Designing a minibinder against a Fido domain protein

A tryptophan on a helix marks this binding site, among nonpolar side chains and a scattering of charged ones. The target is a Fido domain-containing protein from Actinomycetes, and the sequence shown may be just one domain of it. All structures and outcomes here come from a structure prediction model rather than from measurement, and real binding may differ.

Target sequence: MIEYLTVEDLLALAEDLRVPKIRDLGLLDSAAHRPQVSLMGQDAYPTLHEKAAVLLESVVRNHPLIDGNKRLSWMATFVFYGLNGHDLDAPEDDAYDLVIAMSTGSRTYQDASVELARWAKPLG

Starting binder, 90 residues: MFREVLERSRDWDAAERVALILLAHAMRRAGRSEEEQRRIREEVLALSSPEERIEAILDYVGEITGRKDAAEQMLLAAPPQERFLRRFED

Here is the predicted structure of the unmutated complex.
Amino acid sequence: MIEYLTVEDLLALAEDLRVPKIRDLGLLDSAAHRPQVSLMGQDAYPTLHEKAAVLLESVVRNHPLIDGNKRLSWMATFVFYGLNGHDLDAPEDDAYDLVIAMSTGSRTYQDASVELARWAKPLG
Amino acid sequence: MFREVLERSRDWDAAERVALILLAHAMRRAGRSEEEQRRIREEVLALSSPEERIEAILDYVGEITGRKDAAEQMLLAAPPQERFLRRFED
């Protein structure tokens, strides 16, 4: 069973990252819920890595915060993986490049899911 | 044991950041009252060192979820360091 971050989890993360100013709470709530969306009774994002990728994309592209959307996007993705038994262990330059590419729209969430799958290692 | 790994390779502040999120998530999922959540958070934050705070958090998460070892393993993972996160500052 997959553990999902709530809007309250994302708010807590933003507070801890010292970027607590919210631009659009509805977009933050939508980002929290997107990974578990179903379409016609089927999971829209069936793999853990696709779920992580759409979480990252929703935060970094839709700008729910005034500032710190890139920081929140990566930190939320790390925590999402950890709650689901994975260590997100990416090389820093590659992680940076992915977040930038997602923020500019130059990579799709499907592209991101492939990269995340390479970096996410089972805990224990 | 996890203290030893954290001292060698990890920023205690990064680990504490993740630990606080785990605690808040666990309390919300368990349906703990707002008052109890506030009391526990205040108790933890009153402890003087990151090591003490993390140990208290792990004890609470273990009590609430029954999965203290899973929480420990997540903190032993490589939480993003402050210097990396600052690369995204606008």
């Amino acid at each position: 069973m997959i553990e999902y971050l709530t809007v309250e989890d994302l708010l807590a993360l933003a507070e801890d990252l010292r970027v607590p100013k919210i631009r659009d709470l509805g977009l933050l709530d939508s980002a929290a819920h997107r990974p578990q969306v179903s379409l016609m009774g089927q999971d829209a994002y069936p793999t853990l890595h696709e779920k992580a990728a759409v979480l990252l994309e929703s935060v970094v592209r839709n700008h729910p915060l005034i500032d710190g959307n890139k920081r929140l996007s990566w930190m939320a993705t790390f925590v999402f993986y950890g709650l689901n038994g994975h260590d997100l262990d990416a090389p820093e330059d590659d992680a940076y490049d992915l977040v930038i590419a997602m923020s500019t729209g130059s990579r799709t969430y499907q592209d991101a899911s492939v990269e995340l799958a390479r970096w996410a290692k089972p805990l224990g | 044991m996890f203290r030893e790994v954290l001292e060698r390779s990890r920023d205690w502040d990064a680990a504490e950041r993740v630990a606080l999120i785990l605690l808040a998530h666990a309390m919300r999922r368990a349906g703990r009252s707002e008052e109890e959540q506030r009391r526990i958070r205040e108790e933890v934050l009153a402890l003087s060192s990151p090591e003490e705070r993390i140990e208290a958090i792990l004890d609470y998460v273990g009590e609430i979820t029954g999965r203290k070892d899973a929480a420990e393993q997540m903190l032993l993972a490589a939480p993003p360091q402050e210097r990396f996160l600052r690369r995204f500052e606008d």

The binder meets the target mainly through helices 1 and 4, the latter lying against that tryptophan, W74. Each variant makes one or more swaps in the current lead, the best design so far, and is compared with it. Target residues are marked as such below, and all others are the binder's.

1. What does I21L, in helix 1, do to the starting design? Result: The swap is predicted to be very helpful. Isoleucine rests against target A12 and L13, while leucine keeps only target L13. Over in helix 4, Q81 now lies against target F78 and hydrogen bonds to target W74 and the backbone of target L88. The benefit may therefore come from how the whole binder settles. This variant becomes the current lead.

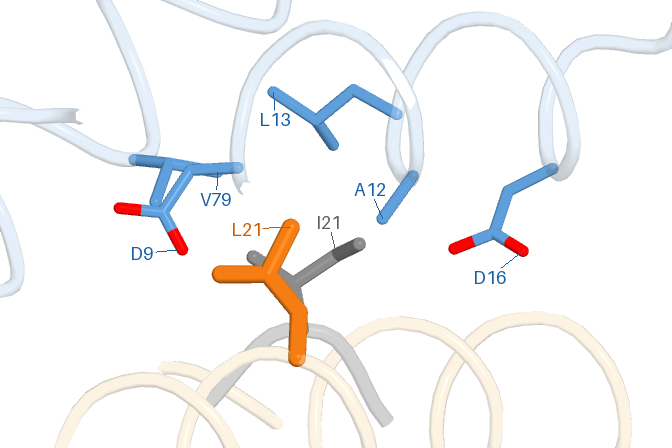
I21L near target D9, A12, L13, D16 and V79, with the old side chain gray, the new one orange and target residues blue. These views use one predicted model apiece and draw its polar contacts as dashes; the text goes by what most predictions agree on, which may be fewer bonds.

2. How does R67E+F84I, in a loop and helix 4, fare? Result: The pair is predicted to be harmless but no improvement, and is not kept. Position 67 has no stable target contact in either form. Isoleucine at 84 loses target Y96 but still meets target W74, E92 and A95, suggesting that a smaller nonpolar group can serve here.

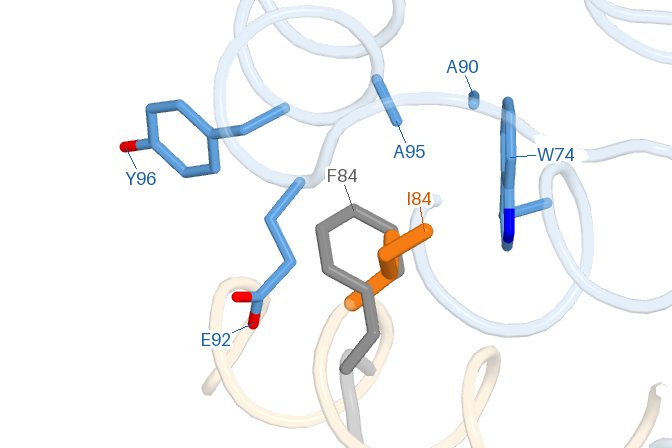
F84I among target W74, A90, E92, A95 and Y96.

3. What follows from R29L in helix 1? Result: This swap is predicted to be harmful, so R29 stays. Arginine lies along target E3 and forms a salt bridge with it, whereas leucine hardly reaches it. Losing the charge pair is the likely cost.

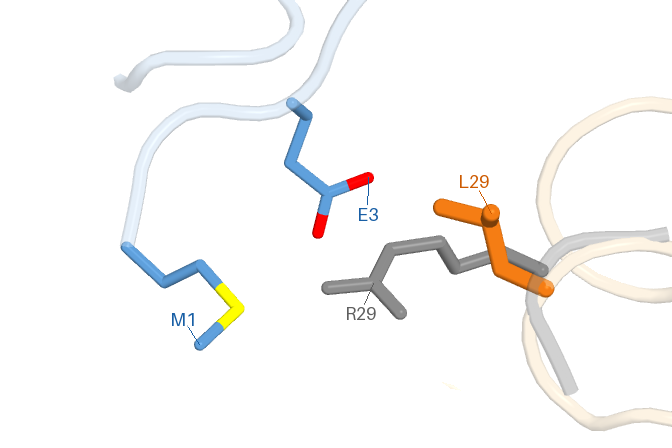
R29L beside target M1 and E3.

4. What about L21I+Q81H, in helices 1 and 4? Result: Together they are predicted to be very harmful, and both are dropped. Isoleucine regains target A12, but histidine keeps none of glutamine's links to target W74, F78 and L88. A ring may be unable to mimic the flexible amide, though undoing I21L could also explain the decline.

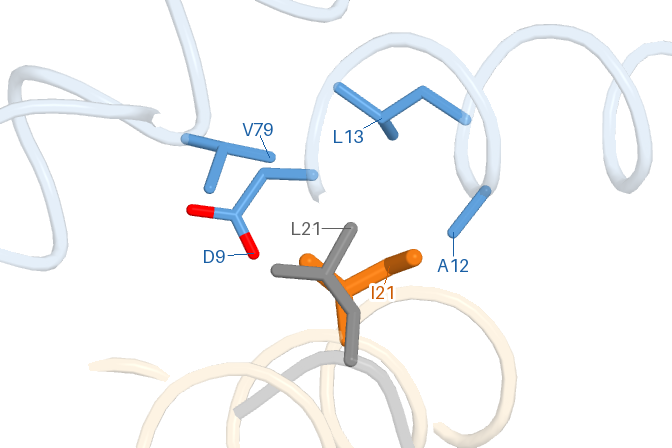
L21I near target D9, A12, L13 and V79.

5. How does helix 4 respond to F84H? Result: A harmful effect is predicted, and F84 remains. Histidine stays against target W74, E92 and A95, loses target Y96, and hydrogen bonds to the backbone of target A90. Variant 2 loses the same tyrosine contact without penalty, so the likelier problem is a polar ring where a nonpolar group fits better.

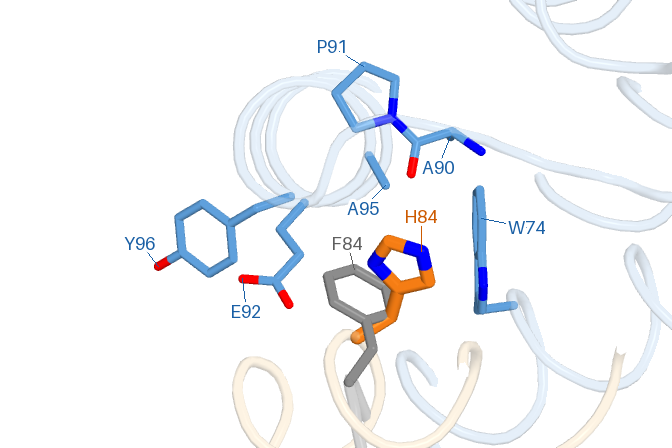
F84H among target W74, A90, E92, A95 and Y96.

6. What comes of A14I+D90T, in helix 1 and the terminal loop? Result: The combination is predicted to be helpful. Isoleucine reaches target D16, which alanine does not. Aspartate 90 grazes target D67, while threonine has no lasting contact. Added packing or the removal of a negative charge near an acidic residue could contribute, but this variant cannot separate them. Both swaps join I21L in the current lead.

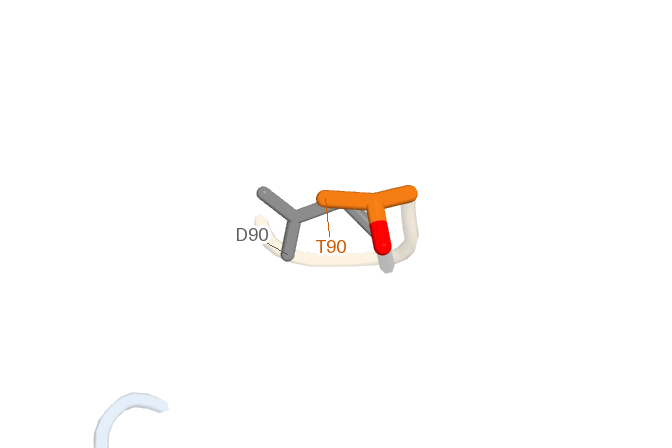
D90T, with no target residue close enough to draw.

7. What happens with T90D alone, restoring the original last residue? Result: It is predicted to be very harmful, so T90 is retained. Neither side chain holds a stable target contact, so local contacts do not explain this. The binder shifts on the target, with R10 leaving target R18 and R28 pairing with target D9. The reversal suggests that threonine matters to the preceding gain.

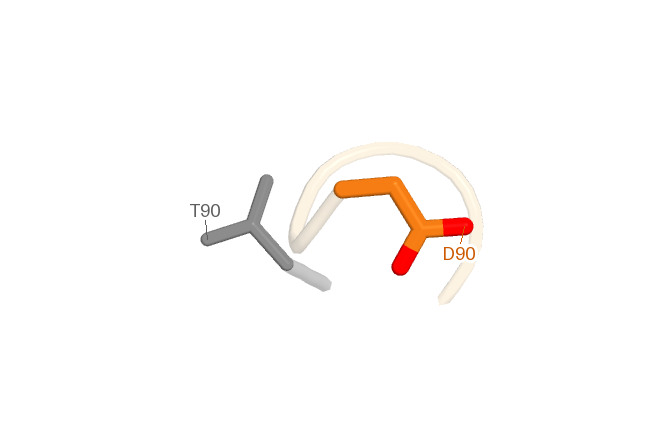
T90D, with no target residue within drawing range.

8. And if the swaps are F88I+T90D, in helix 4 and the terminal loop? Result: The prediction is very harmful, and neither is kept. F88 nestles among target K70, R71, Y96, V99 and I100, and isoleucine loses target Y96 and I100. D90 now forms a salt bridge with target K70 and hydrogen bonds to the backbone of target G68, N69 and K70, but sits near the like charge of target D67. New polar contacts do not guarantee a better design.

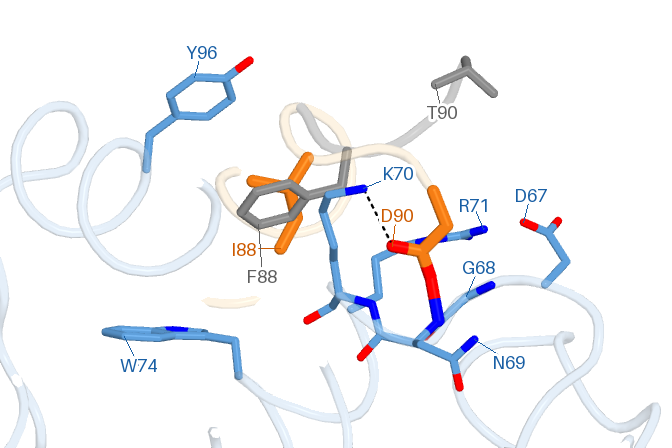
F88I+T90D beside target D67, G68, N69, K70, R71, W74 and Y96.

9. What is the effect of A77G in helix 4? Result: The swap is predicted to be harmless, with no gain, and the current lead stands. Without alanine's methyl group, position 77 only brushes target F78. Meanwhile L21 trades target L13 for target L5, V79 and L83, which may offset the loss.

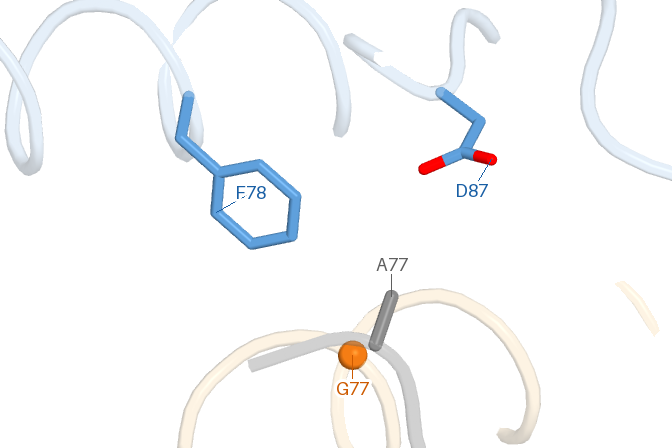
A77G next to target F78 and D87.

10. How does L21I+F88I, in helices 1 and 4, compare? Result: Little changes, so the pair is predicted to be harmless and is not adopted. I88 gives up target R71 and I100, and E89 loses its salt bridge to target R71. I21 keeps target D9 and L13 and adds target V79 and L83. Extra nonpolar packing by helix 1 may balance the losses, and leucine's earlier advantage seems to depend on context.

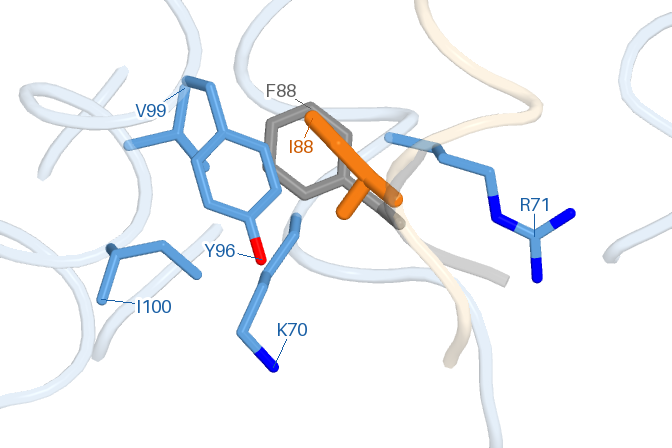
F88I among target K70, R71, Y96, V99 and I100.

11. Where does R87L, in helix 4, leave the design? Result: Leucine is predicted to be harmful here and is discarded. It leans on target Y96 as arginine does, but cannot replace the salt bridge to target D93. The positive charge appears to matter beyond the packing.

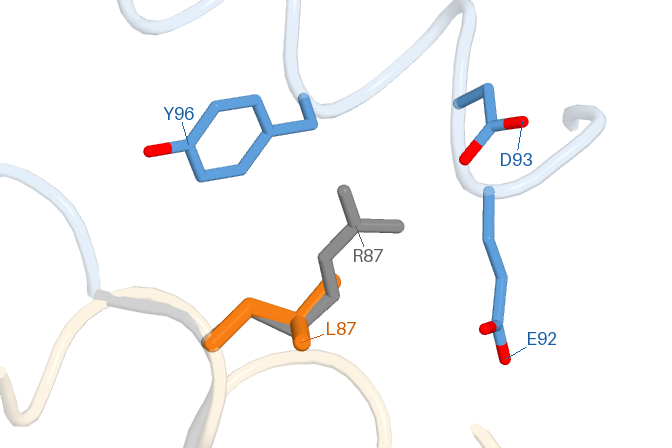
R87L near target E92, D93 and Y96.

12. What does F88I do by itself? Result: Alone, it is predicted to be very harmful, and F88 stays. Isoleucine retains target K70, R71, Y96 and V99 but loses target I100, while nearby L85 leaves target L17. The flat ring probably fills this pocket better, although variant 10 suggests that I21 can compensate.

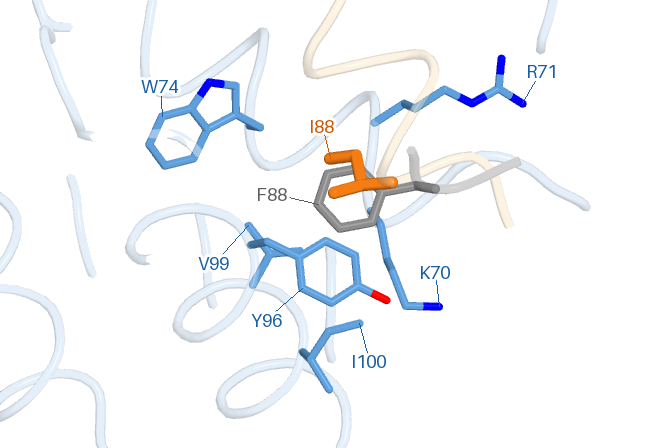
F88I among target K70, R71, W74, Y96, V99 and I100.

13. How does E89D, in the terminal loop, turn out? Result: A very harmful effect is predicted, so E89 is kept. Both acids form a salt bridge with target R71, but only the longer glutamate also lies snugly against it. Distant contacts change too, including the loss of R17's with target A12. The shorter side chain may tug the binder into a poorer position.

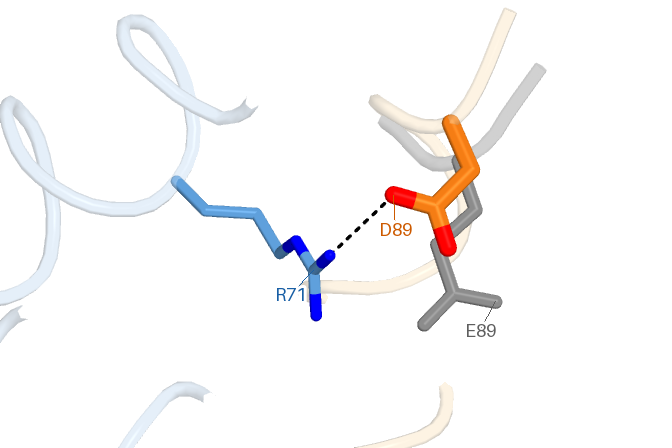
E89D beside target R71.

14. What does F88W bring to helix 4? Result: Tryptophan is predicted to be harmful and is not carried forward. It adds contacts with target W74 and A95, and its backbone hydrogen bonds to target R71, yet it loses target I100. The larger ring may touch more of the pocket while fitting it less well.

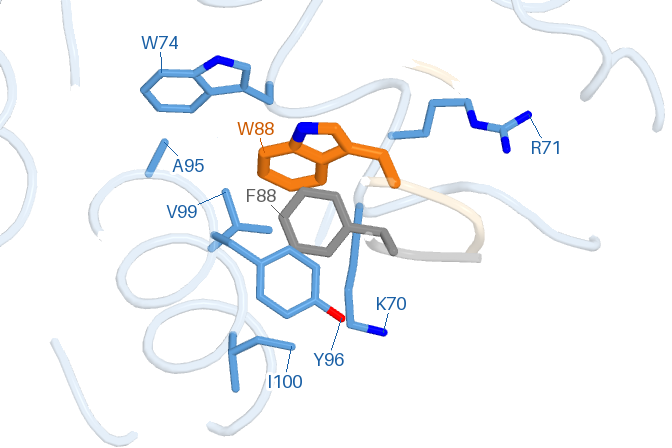
F88W among target K70, R71, W74, A95, Y96, V99 and I100.

15. What about D13R+Q73R, in helices 1 and 4? Result: These swaps are predicted to be very harmful, leaving the current lead unchanged. D13 only skims target D16, whereas R13 forms a salt bridge with it and hydrogen bonds to its backbone, but also approaches the positive target R18. R73 loses glutamine's close fit with target L123 and its hydrogen bond to the backbone of target G124. Either the repulsion or these losses could be responsible.

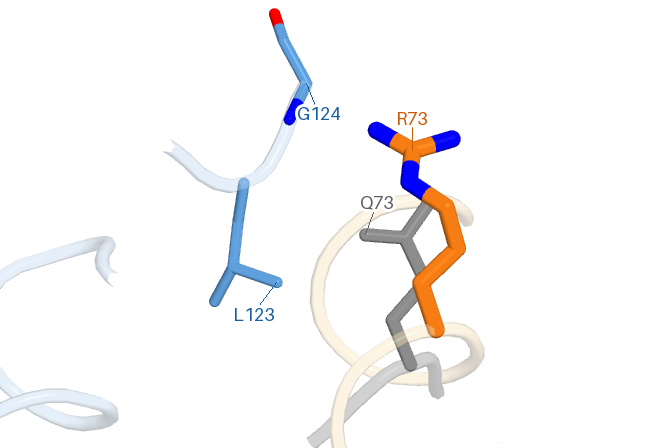
Q73R beside target L123 and G124.

16. How does A77V+F88L, both in helix 4, perform? Result: This variant is predicted to be very harmful and is set aside. Valine keeps alanine's contact with target F78 and adds target D87. Leucine misses target I100, like the other replacements for F88. That makes position 88 a plausible cause, though neither swap is isolated.

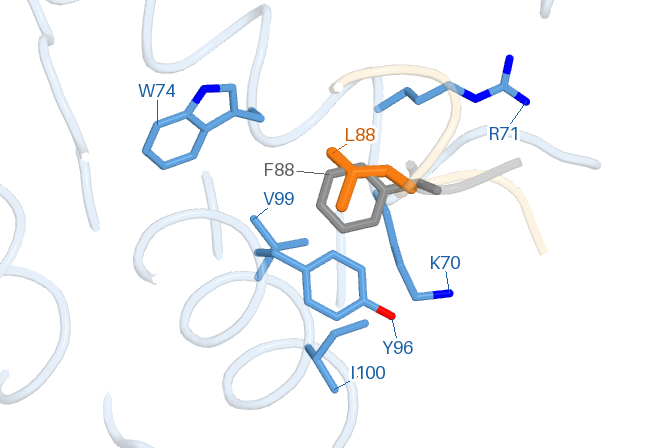
F88L among target K70, R71, W74, Y96, V99 and I100.

17. What is the outcome of R17H in helix 1? Result: Histidine is predicted to be harmless but no better, so R17 remains. Arginine touches target A12 and forms a salt bridge with target D16. Histidine loses the former but stays against the aspartate and hydrogen bonds to it, which suggests that a polar partner is enough here.

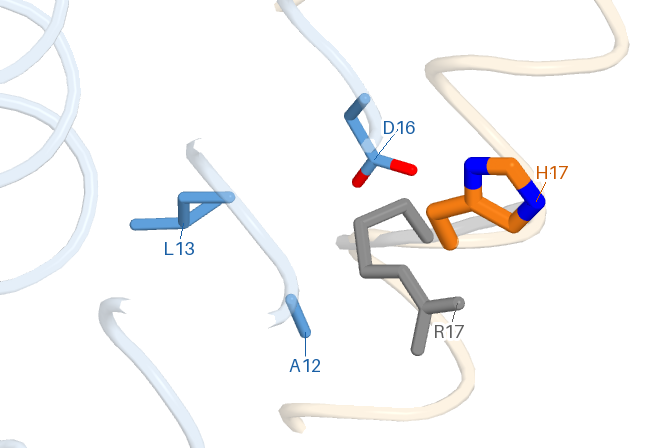
R17H near target A12, L13 and D16.

18. What happens with H25R+M74Y, in helices 1 and 4? Result: The pair is predicted to be very harmful, and both are dropped. R25 gives up histidine's hydrogen bonds to target E3 and D9, bonding instead to the backbone of target L83. Y74 exchanges target V79 for target L123 and hydrogen bonds to the backbone of target F78. Either larger side chain may disturb the fit.

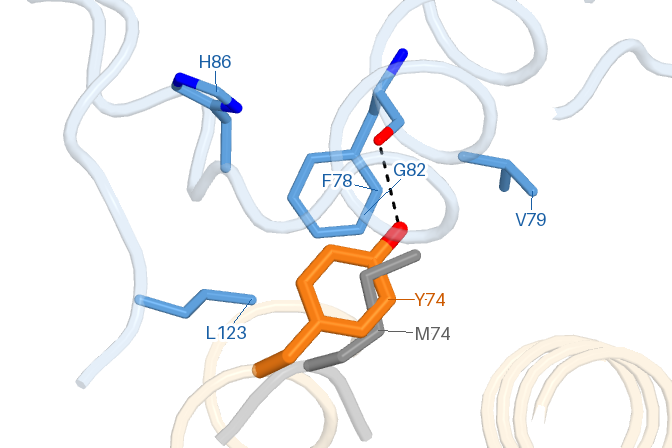
M74Y among target F78, V79, G82, H86 and L123.

19. What does M74F+R87H, both in helix 4, produce? Result: A very harmful change is predicted, and the current lead holds. Like tyrosine, F74 keeps target F78 and G82 but trades target V79 for target L123. H87 loses the salt bridge to target D93 and only grazes target E92 and Y96. That loss echoes R87L, and a rigid ring at 74 may add to the cost.

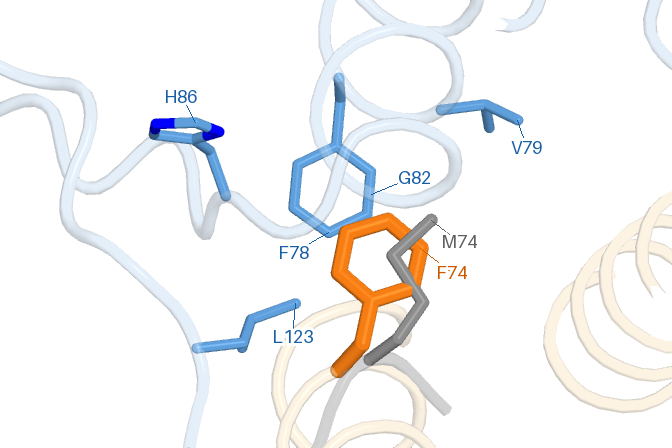
M74F among target F78, V79, G82, H86 and L123.

The best design overall is variant 6, which carries A14I+I21L+D90T. It is predicted to be far better than the start, and its interface is modelled with confidence.

Final binder: MFREVLERSRDWDIAERVALLLLAHAMRRAGRSEEEQRRIREEVLALSSPEERIEAILDYVGEITGRKDAAEQMLLAAPPQERFLRRFET

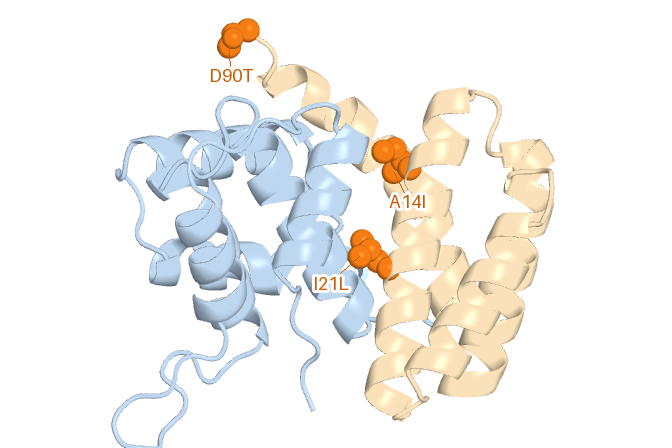
The final complex, with the target pale blue, the binder pale orange and the side chains changed by A14I+I21L+D90T as orange spheres.

What does this target want from a binder? Along helix 4, the predictions favor nonpolar side chains that fit closely. Phenylalanine is the preferred residue at 88 and the only one tried that reaches target I100. Position 84, against target W74, suits phenylalanine and apparently isoleucine. Flexible M74 against target F78, V79 and G82 looks worth keeping, as do the hydrogen bonding H25, Q73 and Q81, although each is changed only alongside another swap.

Around this core, the predictions favor long charged side chains: R29 for target E3, R87 for target D93 and E89 for target R71. In helix 1, they favor a polar partner for target D16 at 17 and an aliphatic residue at 21, where leucine is preferred when F88 is present. At 90 they favor threonine, even without a direct contact.

The changes to avoid, by these predictions, are replacing R29 or R87 with leucine, shortening E89, placing histidine at 84, resizing F88 on its own and returning aspartate to 90. Added contacts alone are a poor guide, since several variants gain hydrogen bonds or salt bridges and are still predicted to be harmful.